User: How does a small protein grip a helical surface where leucines and aromatic rings lie among charged side chains? My target is a Streptomyces TetR family transcriptional regulator C-terminal domain-containing protein, and the binder is a 79-residue minibinder.

Target sequence: MNPDELLAEVLAERDAEEWQQGLEAVASLDQLAPYLSELIRHHQRAPELMRLWIELAAAASRPDHPAHAYFVEHYERGRAQFAEGLDNEAARSRLREGVSPESAAALFHAVLNGLQLQWVLDQDLDIIGPVTDFVRLLFDHDRAAE

Starting binder: MSLFDDLVDLLREVFSPERAEKILKVIREVAKLLEGDGDPEEVLRKAAELIETIEDESVKEAAIFLALILIYNYYRKNR

Model: It has to cover the greasy patches without stranding charges away from water. Initially, binder helix 1 lies against target Leu52, Glu55 and Leu56, helix 3 touches the target's N-terminal helix, and helix 4 stretches from there across Tyr70 to Trp53. None of these binders has been made or assayed, so structures and outcomes alike are computed. Each candidate is compared with the reference, the best design up to that point.

User: Does I64G/Y72F make the binder stickier?

Model: No, it is predicted to be about equally sticky, so the starting design remains the reference. Both positions are in helix 4. Glycine gives up most of Ile64's contact with target Arg14. Phe72 loses target Leu11 but keeps Leu7, Ala69, Tyr70 and Glu73, suggesting that the ring does most of the packing without the hydroxyl.

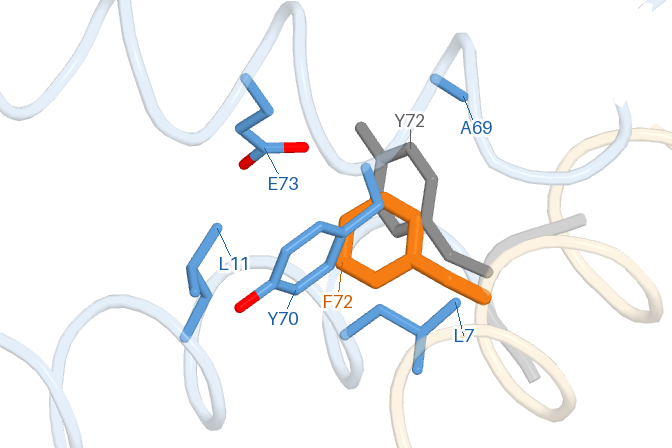
Y72F with target Leu7, Leu11, Ala69, Tyr70 and Glu73; close-ups show the old side chain in gray, the new in orange and target residues in blue. Throughout, dashed lines are the polar contacts of just the one model drawn; a bond that most other predictions lack is treated as absent in the text.

User: Is F15L/P40R a stronger or weaker binder than the reference?

Model: Far weaker, in the prediction. Leu15, in the loop after helix 1, keeps target Glu48 and adds Leu49. In helix 3, Arg40 retains proline's contact with target Pro3 and forms a salt bridge with Asp4. However, binder Phe65 loses target Leu52 and Leu56, and an exposed charge pair may be poor compensation for disturbed hydrophobic packing.

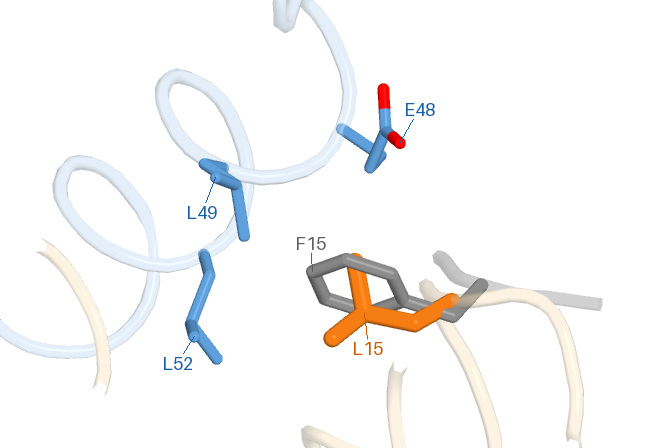
F15L with target Glu48, Leu49 and Leu52.

User: Would I regret ordering D6E/R76K?

Model: No, predicted binding improves, and this becomes the reference. In helix 1, Asp6 has no steady partner, while the longer glutamate hydrogen-bonds to target His65. In helix 4, Arg76 rests on target Ala69, whereas lysine forms a salt bridge with Glu73. Either new polar link could help, as could a hydrogen bond that appears between binder Glu61 and target His42.

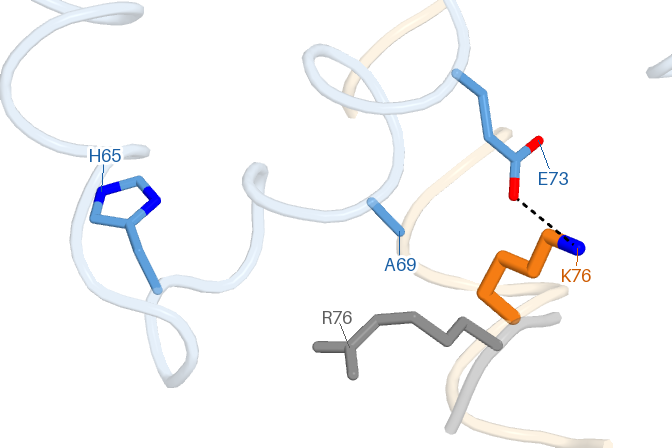
R76K with target His65, Ala69 and Glu73.

User: Does E13D/E61K reduce binding?

Model: Yes, it sharply reduces predicted binding. Shortening Glu13 in helix 1 takes its negative charge away from target Glu55, which ought to be welcome. Lys61 in helix 4 still hydrogen-bonds to target His42 and adds Leu49, while binder Tyr72 loses target Leu11. The charge reversal is a suspect, but these contacts hardly explain so large a drop.

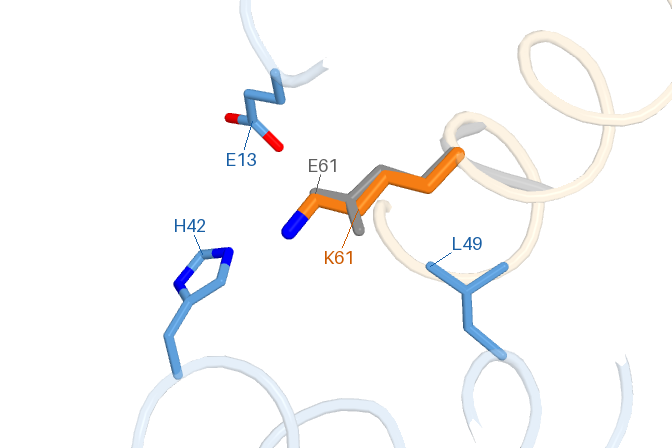
E61K with target Glu13, His42 and Leu49, the old binder laid onto the new pose.

User: Explain what P40E/N73H does to binding.

Model: It impairs predicted binding. Glu40 touches target Pro3 as proline does. His73, in helix 4, preserves asparagine's contact with target Pro66 and adds a hydrogen bond to its backbone. Meanwhile, binder Leu68, Ile69 and Tyr72 lose target Arg14, Phe71 and Leu11, respectively. That loosening may outweigh the bond and some new packing on target Leu7.

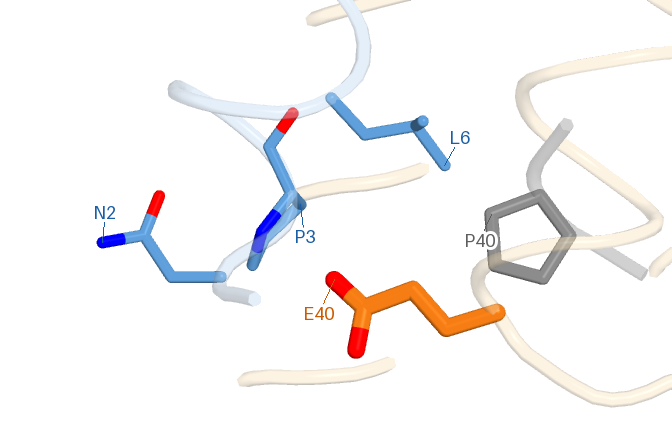
P40E with target Asn2, Pro3 and Leu6.

User: Is the binder stickier with L10I/F15M?

Model: No, it is expected to be less sticky. Ile10 in helix 1 meets the same target residues as leucine, Leu52, Glu55 and Leu56, and Met15 still touches Glu48. Binder Val14 shifts from target Glu48 to Leu52, and helix 4 loses target Arg14 and Phe71. Perhaps earlier branching or a missing ring spoils the fit even when the partners are unchanged.

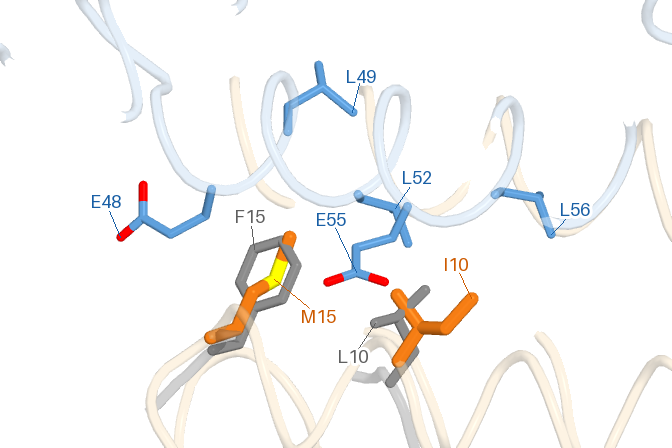
L10I/F15M with target Glu48, Leu49, Leu52, Glu55 and Leu56.

User: Is L3F/L66K stronger or weaker than the reference?

Model: It is predicted to be far weaker, with a placement too uncertain to read new contacts from. In the reference, Leu3 in helix 1 touches target Pro66, and Leu66 in helix 4 touches target Leu52. Putting a charged lysine against that leucine could be costly, although the bulkier Phe3 may also interfere.

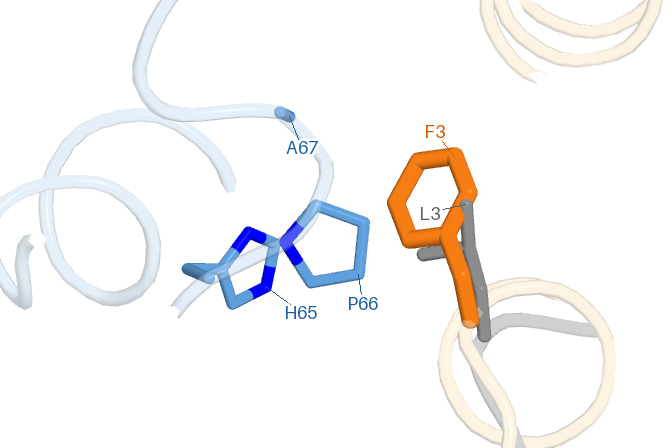
L3F with target His65, Pro66 and Ala67.

User: Is I69L/N73F an order I'd regret?

Model: Not really; computed binding is essentially unchanged, so the reference stays. In helix 4, Leu69 keeps target Tyr70 and exchanges Phe71 for Ala67. Phe73 lies against target Pro66, as asparagine does. Aromatic rings often pair well with proline, but here the extra hydrophobic surface brings no evident gain.

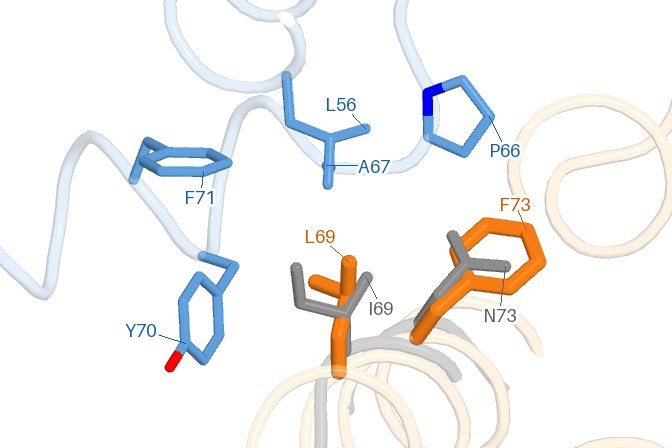
I69L/N73F with target Leu56, Pro66, Ala67, Tyr70 and Phe71.

User: Does A48G/N73S reduce binding?

Model: No, it increases predicted binding and becomes the reference. Position 48 in helix 3 has no steady target contact before or after. Ser73 replaces asparagine's packing on target Pro66 with a hydrogen bond to its backbone. Histidine makes that bond too in a poorer candidate, so serine's small size may matter, or Gly48 may help indirectly.

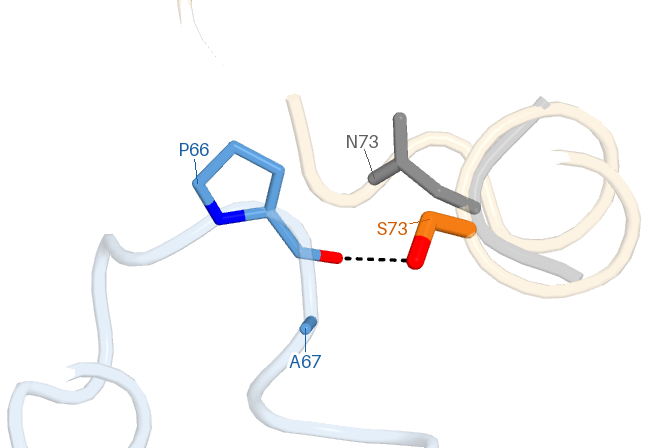
N73S with target Pro66 and Ala67.

User: What does F15N/E61L do to binding?

Model: It severely impairs predicted binding, and the binder shifts on the target. Phe15 in the reference covers target Glu48 and Leu52, whereas the small, polar asparagine only grazes Glu48. Leu61 reaches target Trp53 but cannot hydrogen-bond to His42. Removing a ring and a polar link together plausibly unseats this end of the interface.

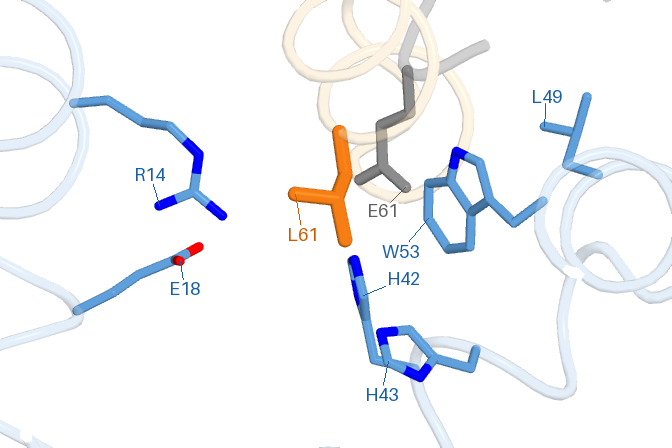
E61L with target Arg14, Glu18, His42, His43, Leu49 and Trp53.

User: Does E6F/Y72M make it stickier?

Model: No, the model has it much less sticky. Phe6 abandons the hydrogen bond to target His65 and settles on Leu56, which binder Leu10 loses. Met72 keeps target Ala69, Tyr70 and Glu73, but loses Leu7, Leu11 and tyrosine's hydrogen bond to Glu73. Given that phenylalanine is tolerated at 72, the missing ring is a likelier problem than the hydroxyl, though Phe6 could also be responsible.

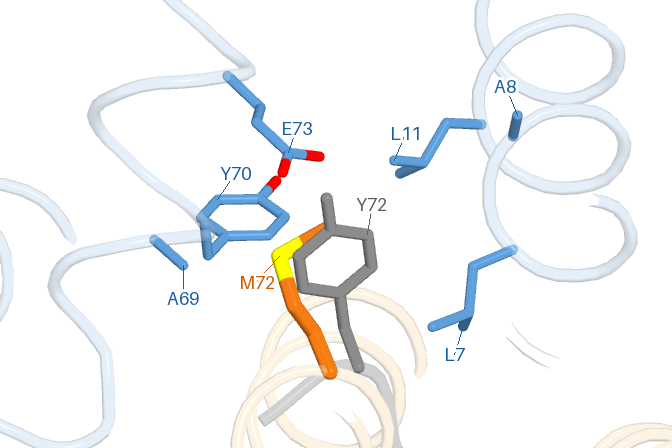
Y72M with target Leu7, Ala8, Leu11, Ala69, Tyr70 and Glu73.

User: Is F65E/I69M a stronger or weaker binder?

Model: Neither; it is predicted to be on par with the reference, which stays. Phe65 in helix 4 fills a hollow formed by target Leu49, Leu52, Trp53, Leu56, Tyr70 and Phe71. Glutamate keeps Trp53, forms a salt bridge with target Arg14 and hydrogen-bonds to Tyr70. Met69 adds target Leu56 and Ala67 to Tyr70 and Phe71. Polar partners for the charge, plus methionine's reach, may offset the lost ring.

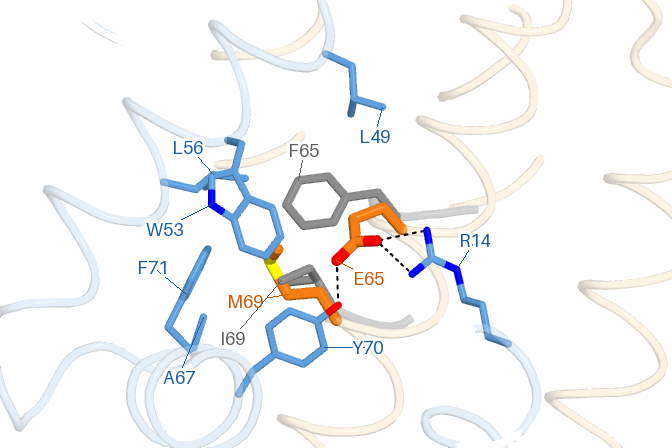
F65E/I69M with target Arg14, Leu49, Trp53, Leu56, Ala67, Tyr70 and Phe71.

User: Would I regret ordering F15T/Y75R?

Model: Probably; predicted binding gets worse. Thr15 keeps target Glu48 but loses Leu52. Late in helix 4, Arg75 trades tyrosine's packing on target Pro3 and Leu7 for a salt bridge with Asp4. Binder Ser73 and Lys76 also lose their polar links to the target. The new charge pair apparently cannot cover these losses.

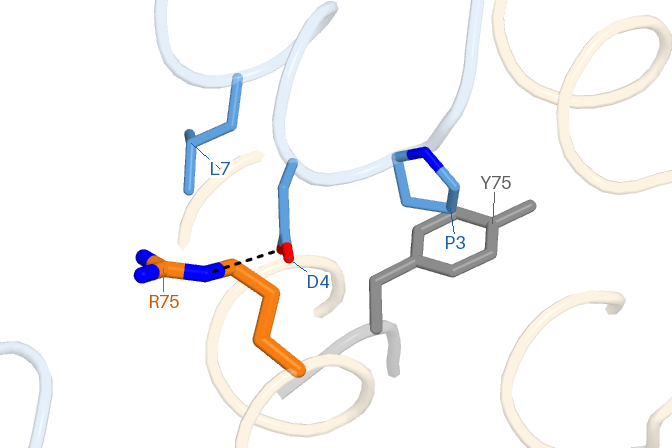
Y75R with target Pro3, Asp4 and Leu7.

User: Does E41Y/F65I reduce binding?

Model: No, predicted binding holds, and the reference stays. In helix 3, Tyr41 only brushes target Leu6, where glutamate rests. The smaller Ile65 retains just target Leu49 and Trp53, but binder Leu11 and Glu61 pick up target Leu52 and Leu49, respectively. Neighbors may be making up for the ring.

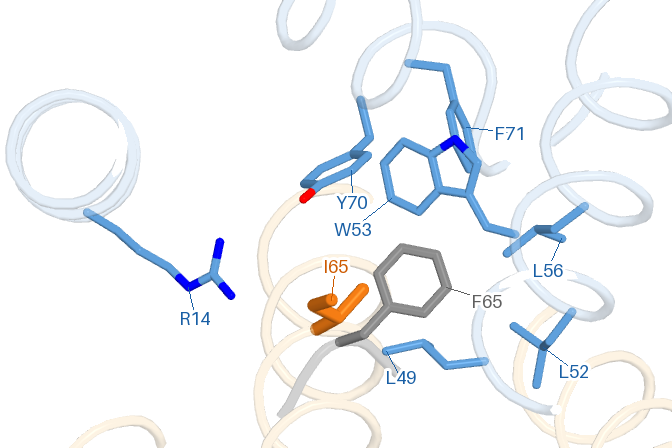
F65I with target Arg14, Leu49, Leu52, Trp53, Leu56, Tyr70 and Phe71.

User: Explain the effect of L68A/I69V on binding.

Model: It enhances predicted binding, making this the reference. Both helix 4 side chains shrink. Ala68 touches target Glu13 instead of Leu11 and Arg14, and Val69 keeps target Tyr70 while exchanging Phe71 for Leu56. Binder Ile71 moves from target Leu7 to Val10, and binder Tyr75 gains target Leu6. Less bulk may let the helix seat better, though neither substitution can be credited alone.

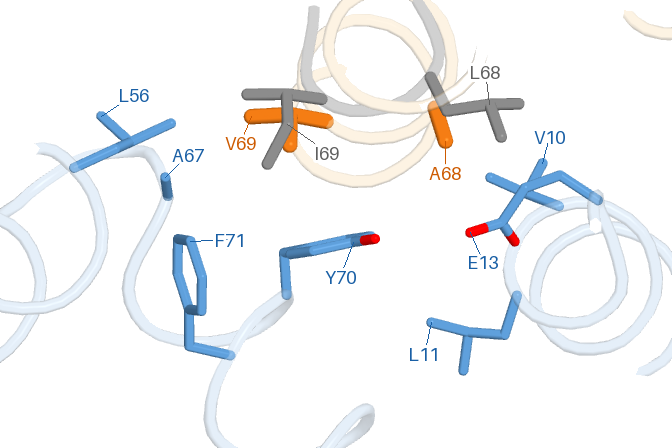
L68A/I69V with target Val10, Leu11, Glu13, Leu56, Ala67, Tyr70 and Phe71.

User: Is S58I/R79S any stickier?

Model: No, its predicted stickiness is about the same, so it is not kept. Early in helix 4, Ile58 adds target Glu48 to serine's contact with Ala46. At the binder's tail, Ser79 gives up arginine's salt bridge to target Asp4 and most of its packing on Pro3 and Leu7. That exposed bridge may be worth little, or the changes may cancel.

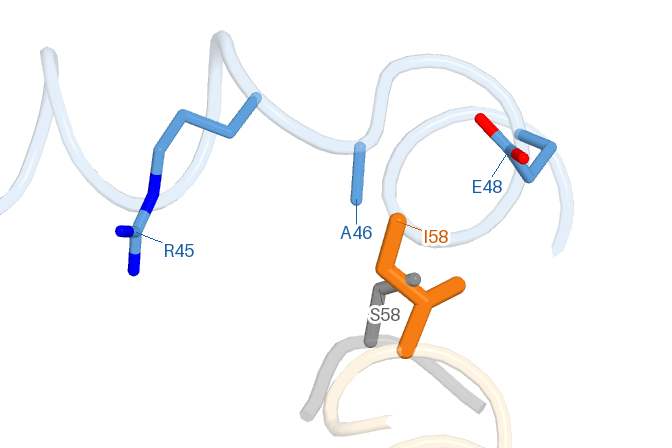
S58I with target Arg45, Ala46 and Glu48.

User: Is L11V/V14I stronger or weaker than the reference?

Model: Neither, by the prediction, and the reference stands. In helix 1, Leu11 only skims target Leu52, and valine has no steady contact. Ile14 keeps target Glu48 and Arg51 and extends to Leu52. One side chain seems to take over the little that the other gives up.

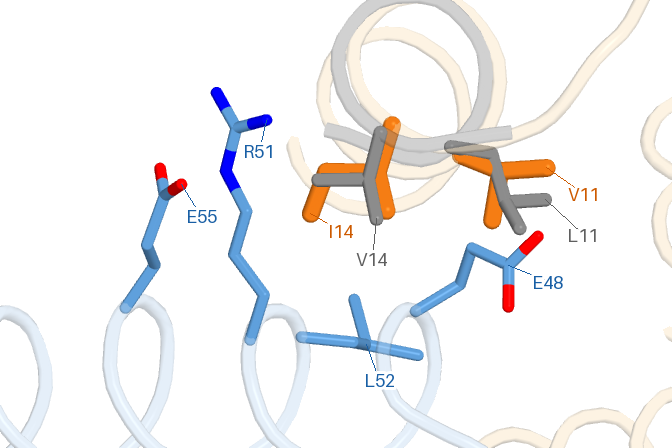
L11V/V14I with target Glu48, Arg51, Leu52 and Glu55.

User: Would ordering G36S/S58I be a regret?

Model: Not really; expected binding is about unchanged, as is the choice of reference. Position 36 in helix 2 makes no steady target contact with either residue. Ile58 spreads from target Ala46 onto Glu48 and Leu49, while binder Phe65 loses Leu49. As with the earlier Ile58 candidate, packing seems to be redistributed without net benefit.

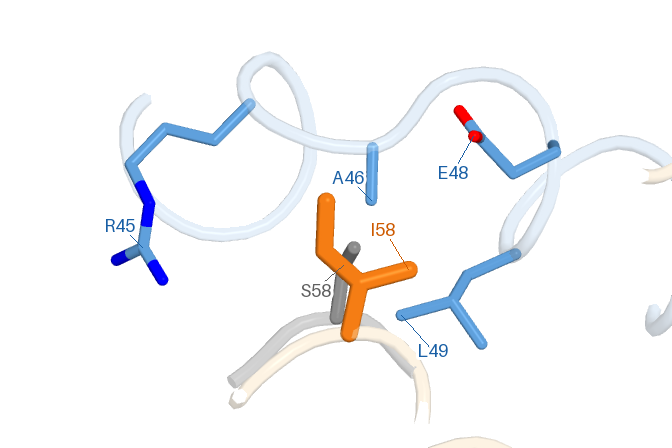
S58I with target Arg45, Ala46, Glu48 and Leu49.

User: Does V14I/L44V reduce binding?

Model: No, binding holds in the prediction, and the reference stays. Ile14 again adds target Leu52. In helix 3, the shorter Val44 keeps target Leu6 and Val10 but loses Glu9. Both positions appear to accept modest changes in hydrophobic size.

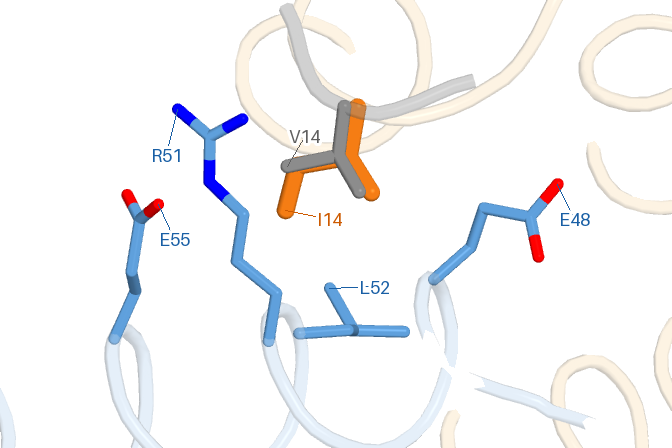
V14I with target Glu48, Arg51, Leu52 and Glu55.

User: Which design is best overall, and what does this target want?

Model: The best carries D6E/A48G/L68A/I69V/N73S/R76K. It is predicted to bind far better than the starting design, with a confidently modelled interface.

Final binder: MSLFDELVDLLREVFSPERAEKILKVIREVAKLLEGDGDPEEVLRKAGELIETIEDESVKEAAIFLAAVLIYSYYKKNR

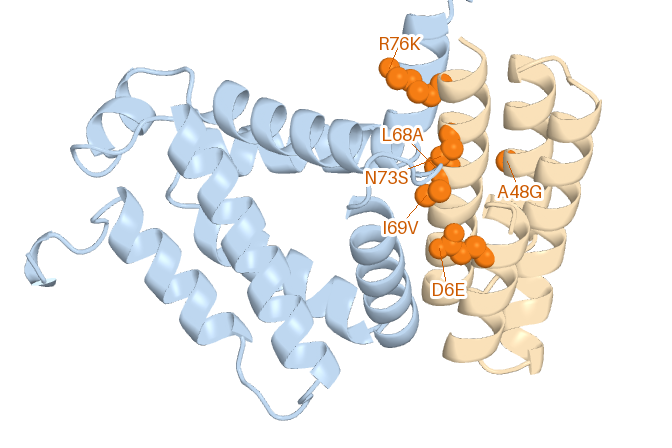
The whole final complex, with the target in pale blue, the binder in pale orange and side chains that differ from the start as orange spheres.

Because the substitutions come in pairs, advice on single positions is inference. The predictions favor hydrophobic cover for target Leu52 and Leu56, supplied by binder Leu7, Leu10, Phe65 and Leu66. They favor keeping Phe15 beside target Glu48, since every candidate replacing it fares worse, and a ring at binder position 72 against target Leu7 and Tyr70. Binder position 65 is adaptable despite its broad contacts, while nearby 68 and 69 do best with small nonpolar side chains.

Around that packing, the favored polar links are binder Glu6 to target His65, Glu61 to target His42, and Ser73 to the backbone of target Pro66. Lys76 is carried forward too, although it ends up resting on target Ala69 without its salt bridge.

The predictions discourage a charge at binder position 66, replacing Glu61 with lysine or leucine, and sacrificing packing for a salt bridge to target Asp4. Extra bulk at binder positions 14 and 58 adds contacts with no evident gain in predicted binding.